# Fitting a minibinder to a DUF4352 protein from Methanothrix

A protein surface that mixes exposed aromatic rings, acidic side chains and open backbone groups makes competing demands. Rings favor nonpolar cover, while polar groups need partners to replace the water they lose on binding. A DUF4352 domain-containing protein from Methanothrix presents such a surface, and a 94-residue minibinder meets it mainly with four β-strands.

The target sequence, possibly one domain of the protein: MCTGDGISKKKIGYSEPAPGKIYLLIPVTVENQGYEEFPLSPYQFKLTVDKVKYDSAALSYTMSQAGLVPLESVELQDGGKISGYISFEVPASTTDYELSYDTWAWEDYDVKLRKC

The starting binder: GVRMTPEEIVETIREVVKDLGPVVITLIPFGDGKKRARVTVEYVKDGKEYAIVFGFKQINKDDENPVFEVRAKVYNYSEEARELKAKILKELLQ

The two are predicted to dock like this:
Amino acid sequence: MCTGDGISKKKIGYSEPAPGKIYLLIPVTVENQGYEEFPLSPYQFKLTVDKVKYDSAALSYTMSQAGLVPLESVELQDGGKISGYISFEVPASTTDYELSYDTWAWEDYDVKLRKC
Amino acid sequence: GVRMTPEEIVETIREVVKDLGPVVITLIPFGDGKKRARVTVEYVKDGKEYAIVFGFKQINKDDENPVFEVRAKVYNYSEEARELKAKILKELLQ
Repeated sequence: MCTGDGISKKKIGYSEPAPGKIYLLIPVTVENQGYEEFPLSPYQFKLTVDKVKYDSAALSYTMSQAGLVPLESVELQDGGKISGYISFEVPASTTDYELSYDTWAWEDYDVKLRKC
Repeated sequence: GVRMTPEEIVETIREVVKDLGPVVITLIPFGDGKKRARVTVEYVKDGKEYAIVFGFKQINKDDENPVFEVRAKVYNYSEEARELKAKILKELLQ
């Protein structure tokens, strides 16, 4: 997987984050190299900000209505590739963050994250 | 356990959420022999979007009459979303 620079938004369409928060949108490109199938979920991304882990925000429909391309929940076959935004609701003061992908306990996939 | 096929799981969820506004239900079977599945329910309520993600693992050997262990998590927490998750789980576990 590779990621681009995050984009801060105070709202997306009519959706606003909680007071003191922003939406952080991170563009991600995912490629399956070597697995027969990879069950990609945008909800398995985590963002660490000042040693606090944040879950992905549920904004797929909201992003689509605002003309943005959300990362979809899909099965990627070997050689499959998909891009889209993942979203987080984080403190407005956020400057540094670390992205990770949390595989569920019954998943045994090697996921590598880098900048594009 | 959940005594349903993945397709029956989706239909059960669809019935529970039929009166909500826009709802998207996504089923992804995966793993060796497709013995695992993820079902993602995405919906909007009162102008705010939520997701409930259900994970299923088949725990018996009969593929024609599968029994799944289930886990679920709500994204963009609210009490209404938690109650919907619980309602869906109750229907699945009957």

All complexes here are computer models, and the binding outcomes are predicted from them rather than measured. Each design makes one or two swaps in the parent sequence, the best so far, and is compared with it. Target residues are labelled as such; all others belong to the binder.

## Design 1: P22Y/F30Y

Both positions lie on strand 1. Pro22 has no steady partner, while Phe30 rests against target Pro39 and Glu107. With tyrosine at each, predicted affinity increases, and this becomes the parent sequence.

Tyr22 reaches target Tyr61. Tyr30 keeps the old contacts, adds target Tyr109, and hydrogen-bonds to target Trp106 and Glu107. Added ring contact and new polar bonds could each help, so neither swap takes sole credit.

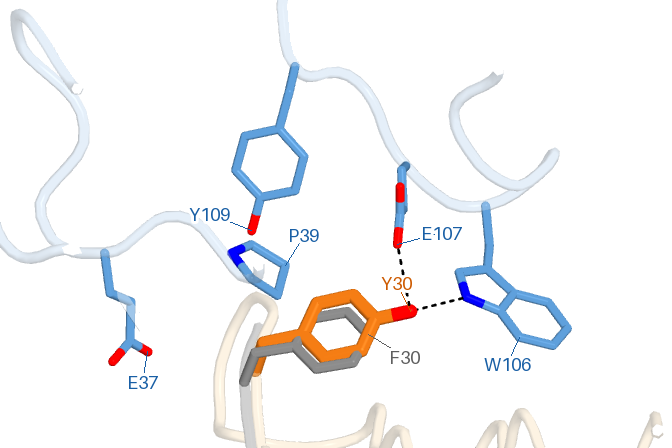
F30Y beside target Pro39, Trp106, Glu107 and Tyr109, with the old side chain gray, the new one orange and target residues blue. Each close-up shows one of several predicted models, with close polar atoms joined by dashes; the text goes by what most predictions agree on, which may be fewer bonds.

## Design 2: E42R/A51S

Glu42, on strand 2, hydrogen-bonds to target Tyr43 and Ser60. Ala51, on strand 3, touches the same tyrosine. The design is predicted to bind more weakly and is set aside.

Arg42 trades the glutamate's bonds for a salt bridge with target Glu72, and Ser51 hydrogen-bonds to target Tyr43. Tyr75 and Asn76 also lose their bonds to the target backbone. The new pairings apparently do not repay these losses.

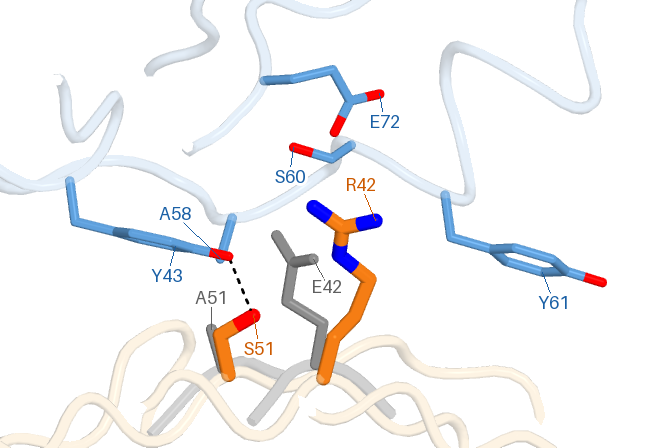
E42R/A51S with target Tyr43, Ser60 and Glu72.

## Design 3: R71H

Arg71, on strand 4, lies against target Trp104 and Trp106. Histidine leaves predicted binding essentially unchanged, so the parent stays. It touches both tryptophans too, suggesting that arginine's guanidinium group is dispensable.

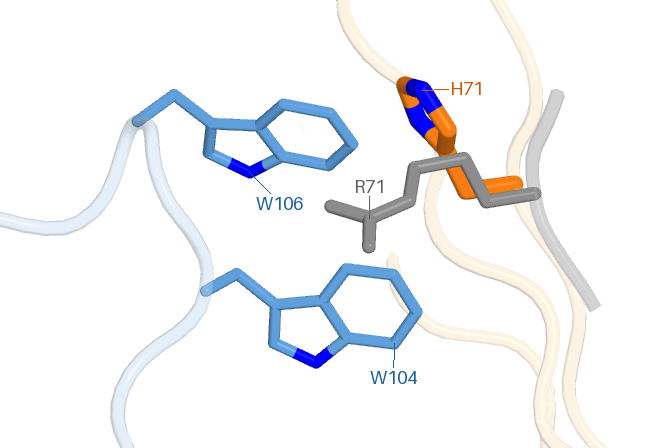
R71H beside target Trp104 and Trp106.

## Design 4: N76F

Asn76, in a loop, touches target Ala58 and hydrogen-bonds to its backbone. The design ranks about level and is not adopted. Phe76 only grazes target Glu89, while Val53 gains contact with target Trp104. The asparagine's bond may be worth little, or its loss may be offset.

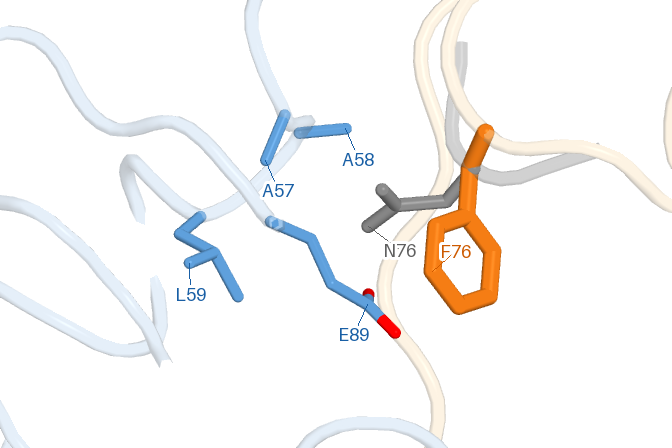
N76F with target Ala58 and Glu89.

## Design 5: V10I/Y50F

Val10, in the first helix, has no lasting target contact, and Tyr50, on strand 3, just brushes target Ala58. Predicted affinity holds steady, and neither swap is kept. The replacements stay equally peripheral, as expected for conservative changes outside the main interface.

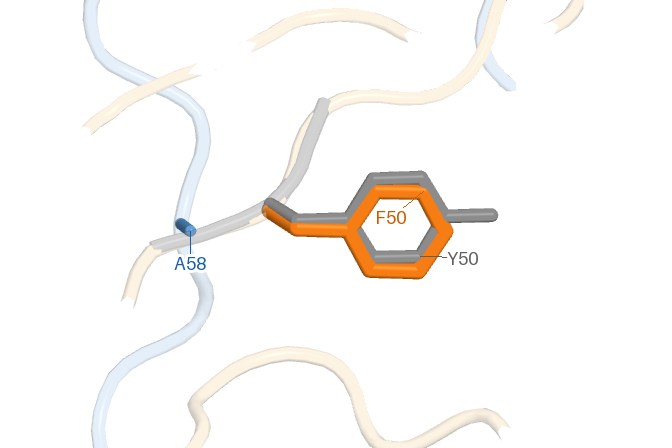
Y50F near target Ala58.

## Design 6: R38V/E49Y

Arg38, on strand 2, forms a salt bridge with target Glu107 and hydrogen-bonds to target Gln44 and the backbone of target Pro39. Glu49, on strand 3, bonds to the backbone of target Ser60, Tyr61 and Thr62, and to that threonine's side chain. Predicted affinity decreases sharply, and the pair is dropped.

The model finds no reliable placement for the binder, so new contacts cannot be read. Tyrosine is unlikely to imitate a carboxylate gathering neighboring hydrogen-bond donors, and valine has little reach. Either could be responsible.

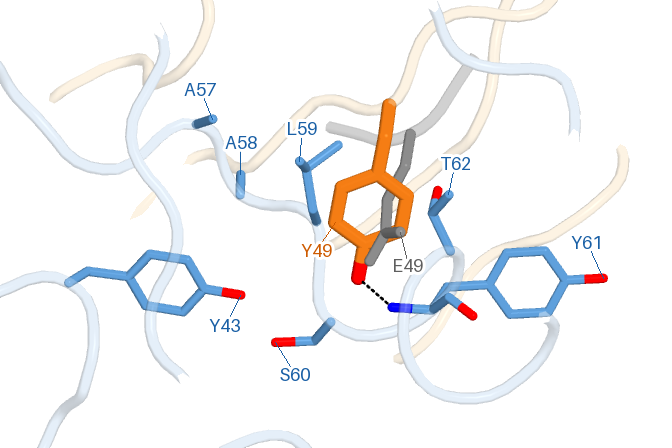
E49Y with the target stretch from Ala57 to Thr62.

## Design 7: R71D/Y75L

On strand 4, Arg71 meets target Trp104 and Trp106, while Tyr75 lies against target Tyr43 and Asp55 and bonds to the backbone of the former. Predicted binding is about the same, and the parent stands.

Asp71 touches only target Trp104. Leu75 keeps the tyrosine's packing without its hydrogen bond, and several other contacts shift. Neither a positive charge at 71 nor a hydroxyl at 75 seems essential.

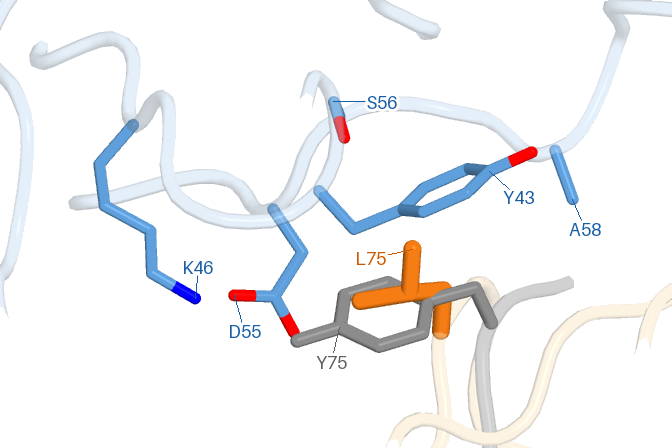
Y75L beside target Tyr43 and Asp55.

## Design 8: R36K

In the parent, Arg36 on strand 2 leans on target Trp106. The lysine version is predicted to bind more tightly and is carried forward.

Lys36 keeps that contact and hydrogen-bonds to the tryptophan's backbone. Arginine makes such a bond in the starting model but not in the parent, so lysine may simply fit better in the present surroundings.

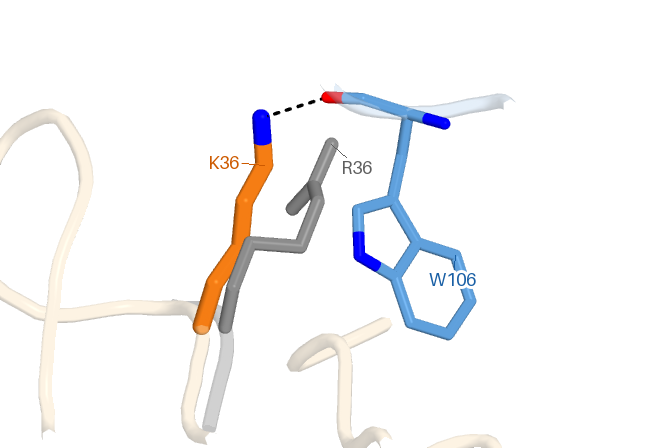
R36K beside target Trp106.

## Design 9: Y22F/G31K

Tyr22 contacts target Tyr61, and Gly31, in the loop after strand 1, skims target Glu37 and Tyr109. The design ranks far lower and is discarded.

Phe22 still meets target Tyr61, but Lys31 hardly reaches target Glu37. Lys34 loses its salt bridges to target Glu37 and Glu75, and Tyr30 its bond to target Trp106. Replacing glycine may distort the loop, although the missing hydroxyl at 22 could also matter.

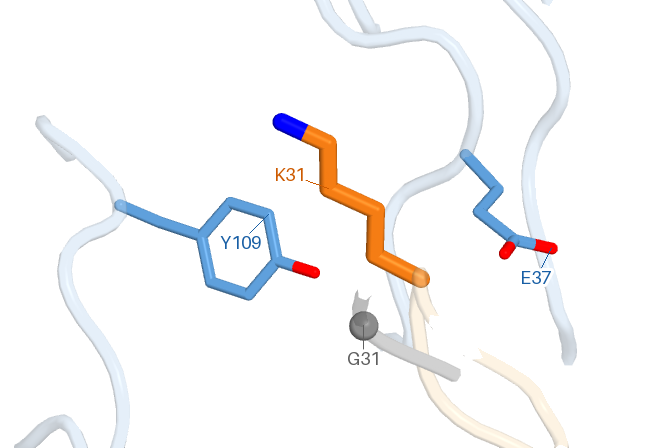
G31K near target Glu37 and Tyr109.

## Design 10: V44A/F56Y

Val44, on strand 2, sits against target Tyr61, while Phe56, on strand 3, has only marginal contact with target Trp106. Predicted binding is greatly reduced, so the parent is retained.

Ala44 no longer reaches its partner, and Tyr56 remains marginal. Lys34's salt bridges disappear, as does Glu69's contact with target Trp106. Lost nonpolar cover is one plausible cause, and a shift around position 56 is another.

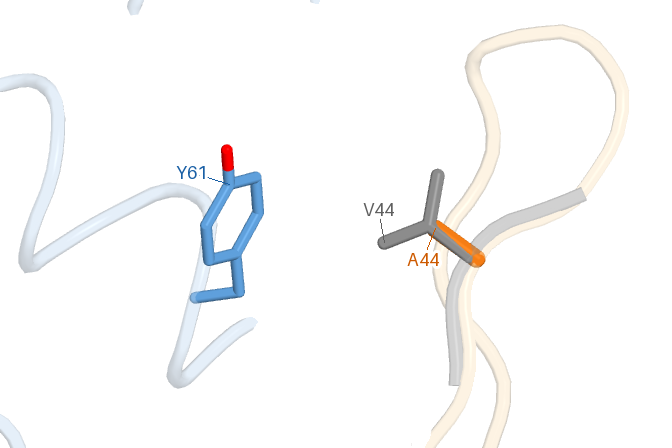
V44A beside target Tyr61.

## Design 11: R38E/E69D

Arg38 touches target Pro39, Ser41 and Gln44 and pairs with target Glu107. Glu69, on strand 4, rests on target Trp106. This design is predicted to bind far more weakly and goes no further.

Glu38 hydrogen-bonds to target Ser41 and Trp104 but abandons target Pro39, and the shorter Asp69 loses its contact. A negative charge near target Glu107 is probably unfavorable, though the swaps are not separated.

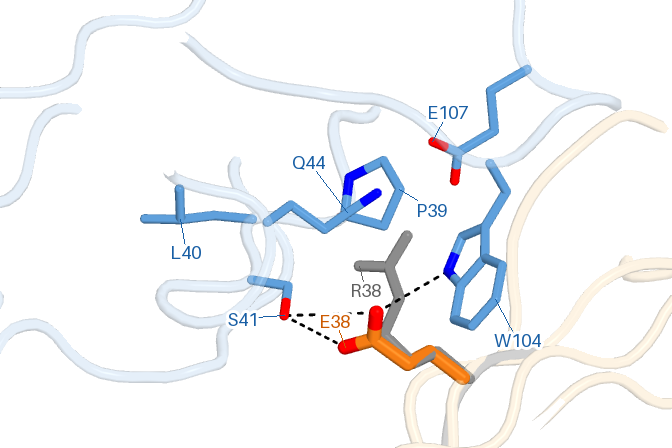
R38E among target Pro39, Ser41, Gln44, Trp104 and Glu107.

## Design 12: Y50S/Y75F

Tyr50 lies at the fringe near target Ala58, and Tyr75 covers target Tyr43 and Asp55, bonding to the former's backbone. Predicted binding is improved, making this the new parent sequence.

Ser50 stays at the fringe, and Phe75 retains the packing without the hydrogen bond. Together with the earlier leucine, this suggests that nonpolar bulk suffices at 75. The contacts do not explain the gain or show which swap supplies it.

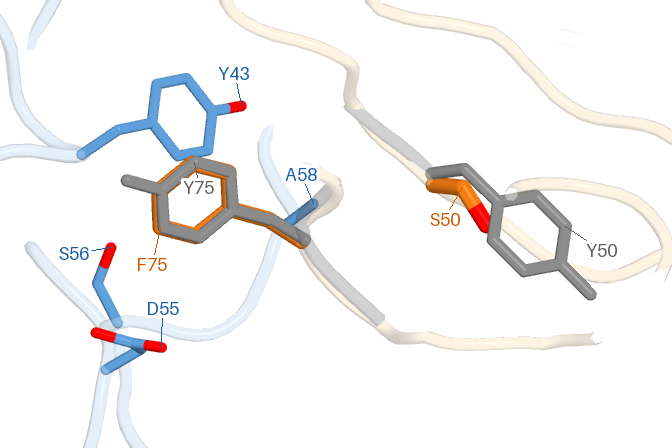
Y50S/Y75F with target Tyr43, Asp55 and Ala58.

## Design 13: K36P/A51L

Lys36 lies along target Trp106 and bonds to its backbone, while Ala51 touches target Tyr43. Predicted affinity decreases steeply, and both swaps are rejected.

Pro36 has no steady partner, Lys34's salt bridges vanish, and Tyr30 leaves target Tyr109. Leu51 adds contact with target Ala58. Proline lacks a backbone NH and may disrupt strand 2, but crowding by leucine cannot be excluded.

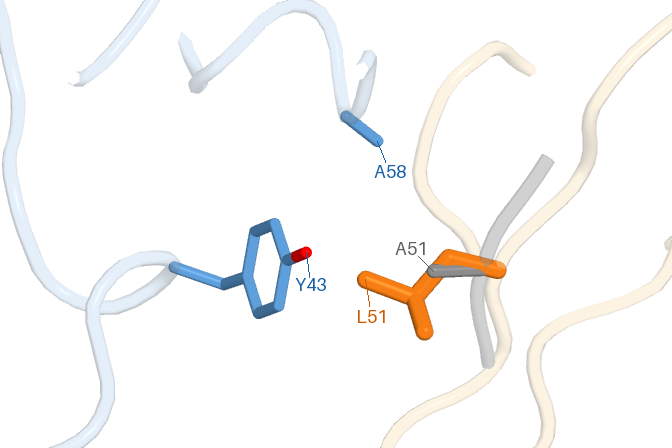
A51L beside target Tyr43 and Ala58.

## Design 14: R71K

Arg71 again starts against target Trp104 and Trp106. With lysine there, the ranking scarcely moves, and the parent is kept. Lys71 touches both rings, and Val53 picks up target Trp104, further evidence that position 71 is permissive.

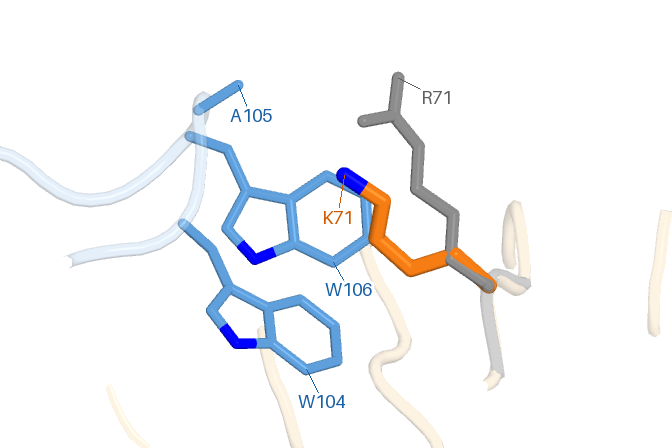
R71K beside target Trp104, Ala105 and Trp106.

## Design 15: V44I

Val44 contacts target Tyr61. Predicted binding is effectively unchanged with isoleucine, which is not carried forward. Ile44 meets the same ring, while Glu49 loses some packing against target Ser60. The extra carbon appears to fit without adding anything useful.

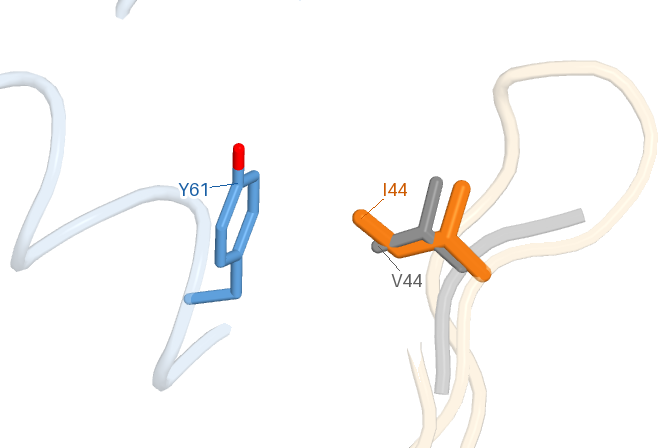
V44I beside target Tyr61.

## Design 16: R38M/R71K

Arg38 bonds to target Pro39, Gln44 and Glu107, and Arg71 adjoins target Trp104 and Trp106. The design ranks higher and becomes the parent sequence.

Met38 nestles against target Pro39 and Gln44 without the polar bonds, and Lys71 keeps both tryptophans. Tyr30 exchanges its hydrogen bonds for packing against target Trp106, Thr26 reaches target Ser73, and Val53 meets target Trp104. Since R71K alone is neutral in the same parent, methionine probably drives the gain. It may offer arginine's reach without the cost of stripping water from a charge, a combination that valine and glutamate both lack.

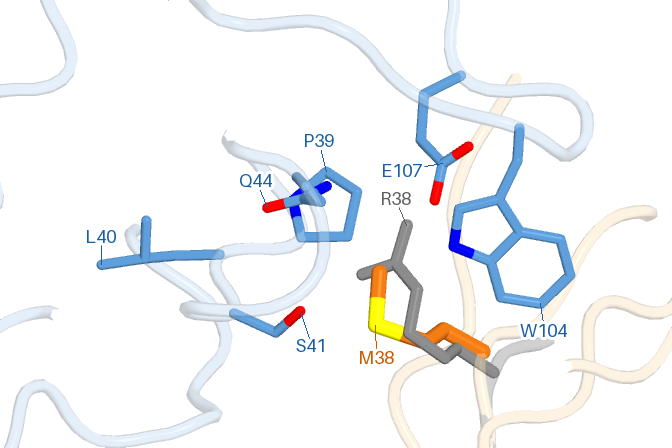
R38M among target Pro39, Gln44, Trp104 and Glu107.

## Design 17: E42M/E49A

Glu42 hydrogen-bonds to target Tyr43 and Ser60, and Glu49 grips the target backbone from Ser60 to Thr62. Predicted binding is severely reduced, and the parent remains.

Met42 touches target Tyr61, while Ala49 only brushes target Ala57 and Ala58. Neither side chain can rebuild the carboxylates' network. Every design replacing either glutamate ranks lower, suggesting that these bonds matter, although neither is changed alone.

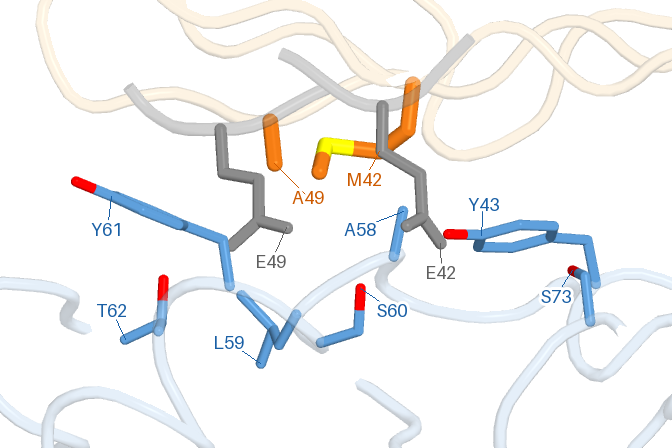
E42M/E49A with target Tyr43, Ala58, Ser60, Tyr61 and Thr62.

## Design 18: K71R/F75D

Lys71 lies on target Trp104 and Trp106, and Phe75 covers target Tyr43, Asp55 and Trp104. The design is predicted to bind much more weakly and is not kept.

Arg71 preserves its contacts, but Asp75 gives up the ring's packing and puts a negative charge near target Asp55. Arginine and lysine rank alike at 71 in an earlier parent, so repulsion and lost cover at 75 are the likely causes.

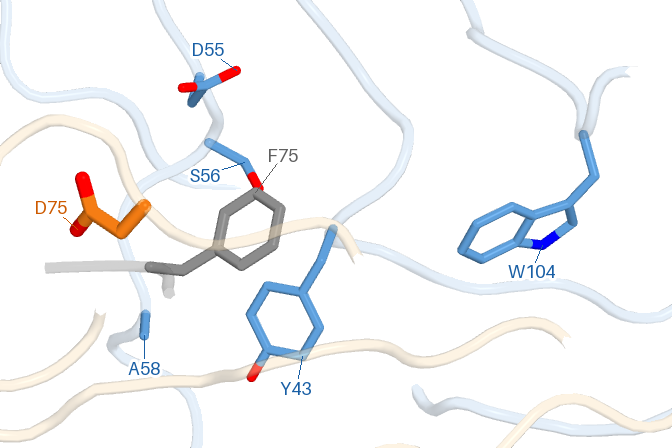
F75D near target Tyr43, Asp55 and Trp104.

## Design 19: Y30K/F56Y

Tyr30 spans target Pro39, Trp106, Glu107 and Tyr109, whereas Phe56 only grazes target Trp106. Predicted affinity decreases greatly, leaving the parent in place.

Lys30 exchanges that broad contact for a salt bridge with target Asp108, and Tyr56 has no steady partner. Lys34's salt bridges are lost again. The missing ring probably hurts, but F56Y also appears in Design 10 with the same loss at Lys34, so it may share responsibility.

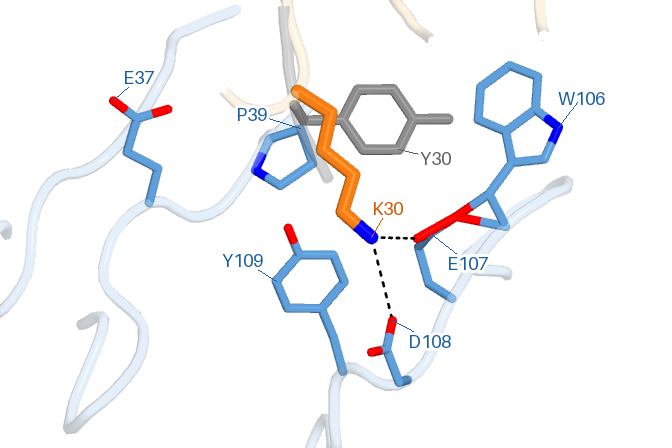
Y30K among target Pro39, Trp106, Glu107, Asp108 and Tyr109.

## What this target wants from a binder

The best sequence is Design 16, carrying P22Y/F30Y/R36K/R38M/Y50S/R71K/Y75F. It is predicted to bind far more tightly than the starting binder, with a confidently modelled interface.

Its sequence: GVRMTPEEIVETIREVVKDLGYVVITLIPYGDGKKKAMVTVEYVKDGKESAIVFGFKQINKDDENPVFEVKAKVFNYSEEARELKAKILKELLQ

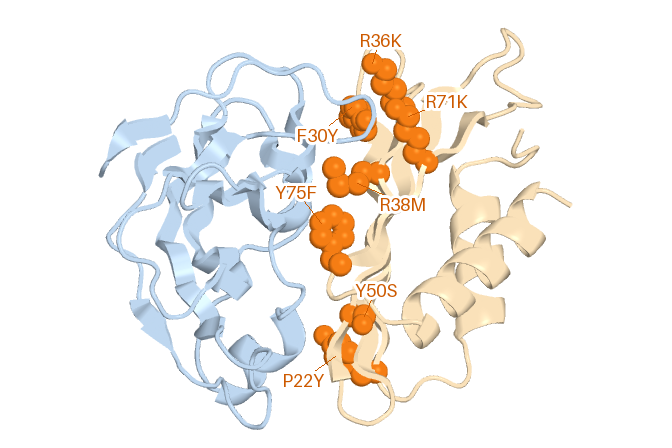
The final complex, with the target pale blue, the binder pale orange and side chains that differ from the start as orange spheres.

The predictions favor broad, mostly nonpolar cover for the target's rings. Tyr22 and a valine or isoleucine at 44 meet target Tyr61, while Ile28 and Tyr30 surround target Pro39. Position 38 does best with a long, uncharged methionine. Position 75 suits a hydrophobic side chain, such as phenylalanine, over target Tyr43.

They also favor particular polar groups: Glu42 for target Tyr43 and Ser60, Glu49 for the target backbone from Ser60 to Thr62, and Lys36 for target Trp106. Lys34 is never swapped, but every design reported to lose its salt bridges with target Glu37 and Glu75 ranks far lower. Positions 71 and 76 tolerate the replacements tried.

The changes to avoid, on evidence mostly from paired swaps, are acids at 38 or 75, proline at 36, and loss of the glutamates at 42 and 49. Replacing Gly31, Ala51 or Phe56, or shortening Val44, also calls for caution. In these models, a new salt bridge is a poor exchange for an established hydrogen-bond network or a well-seated ring.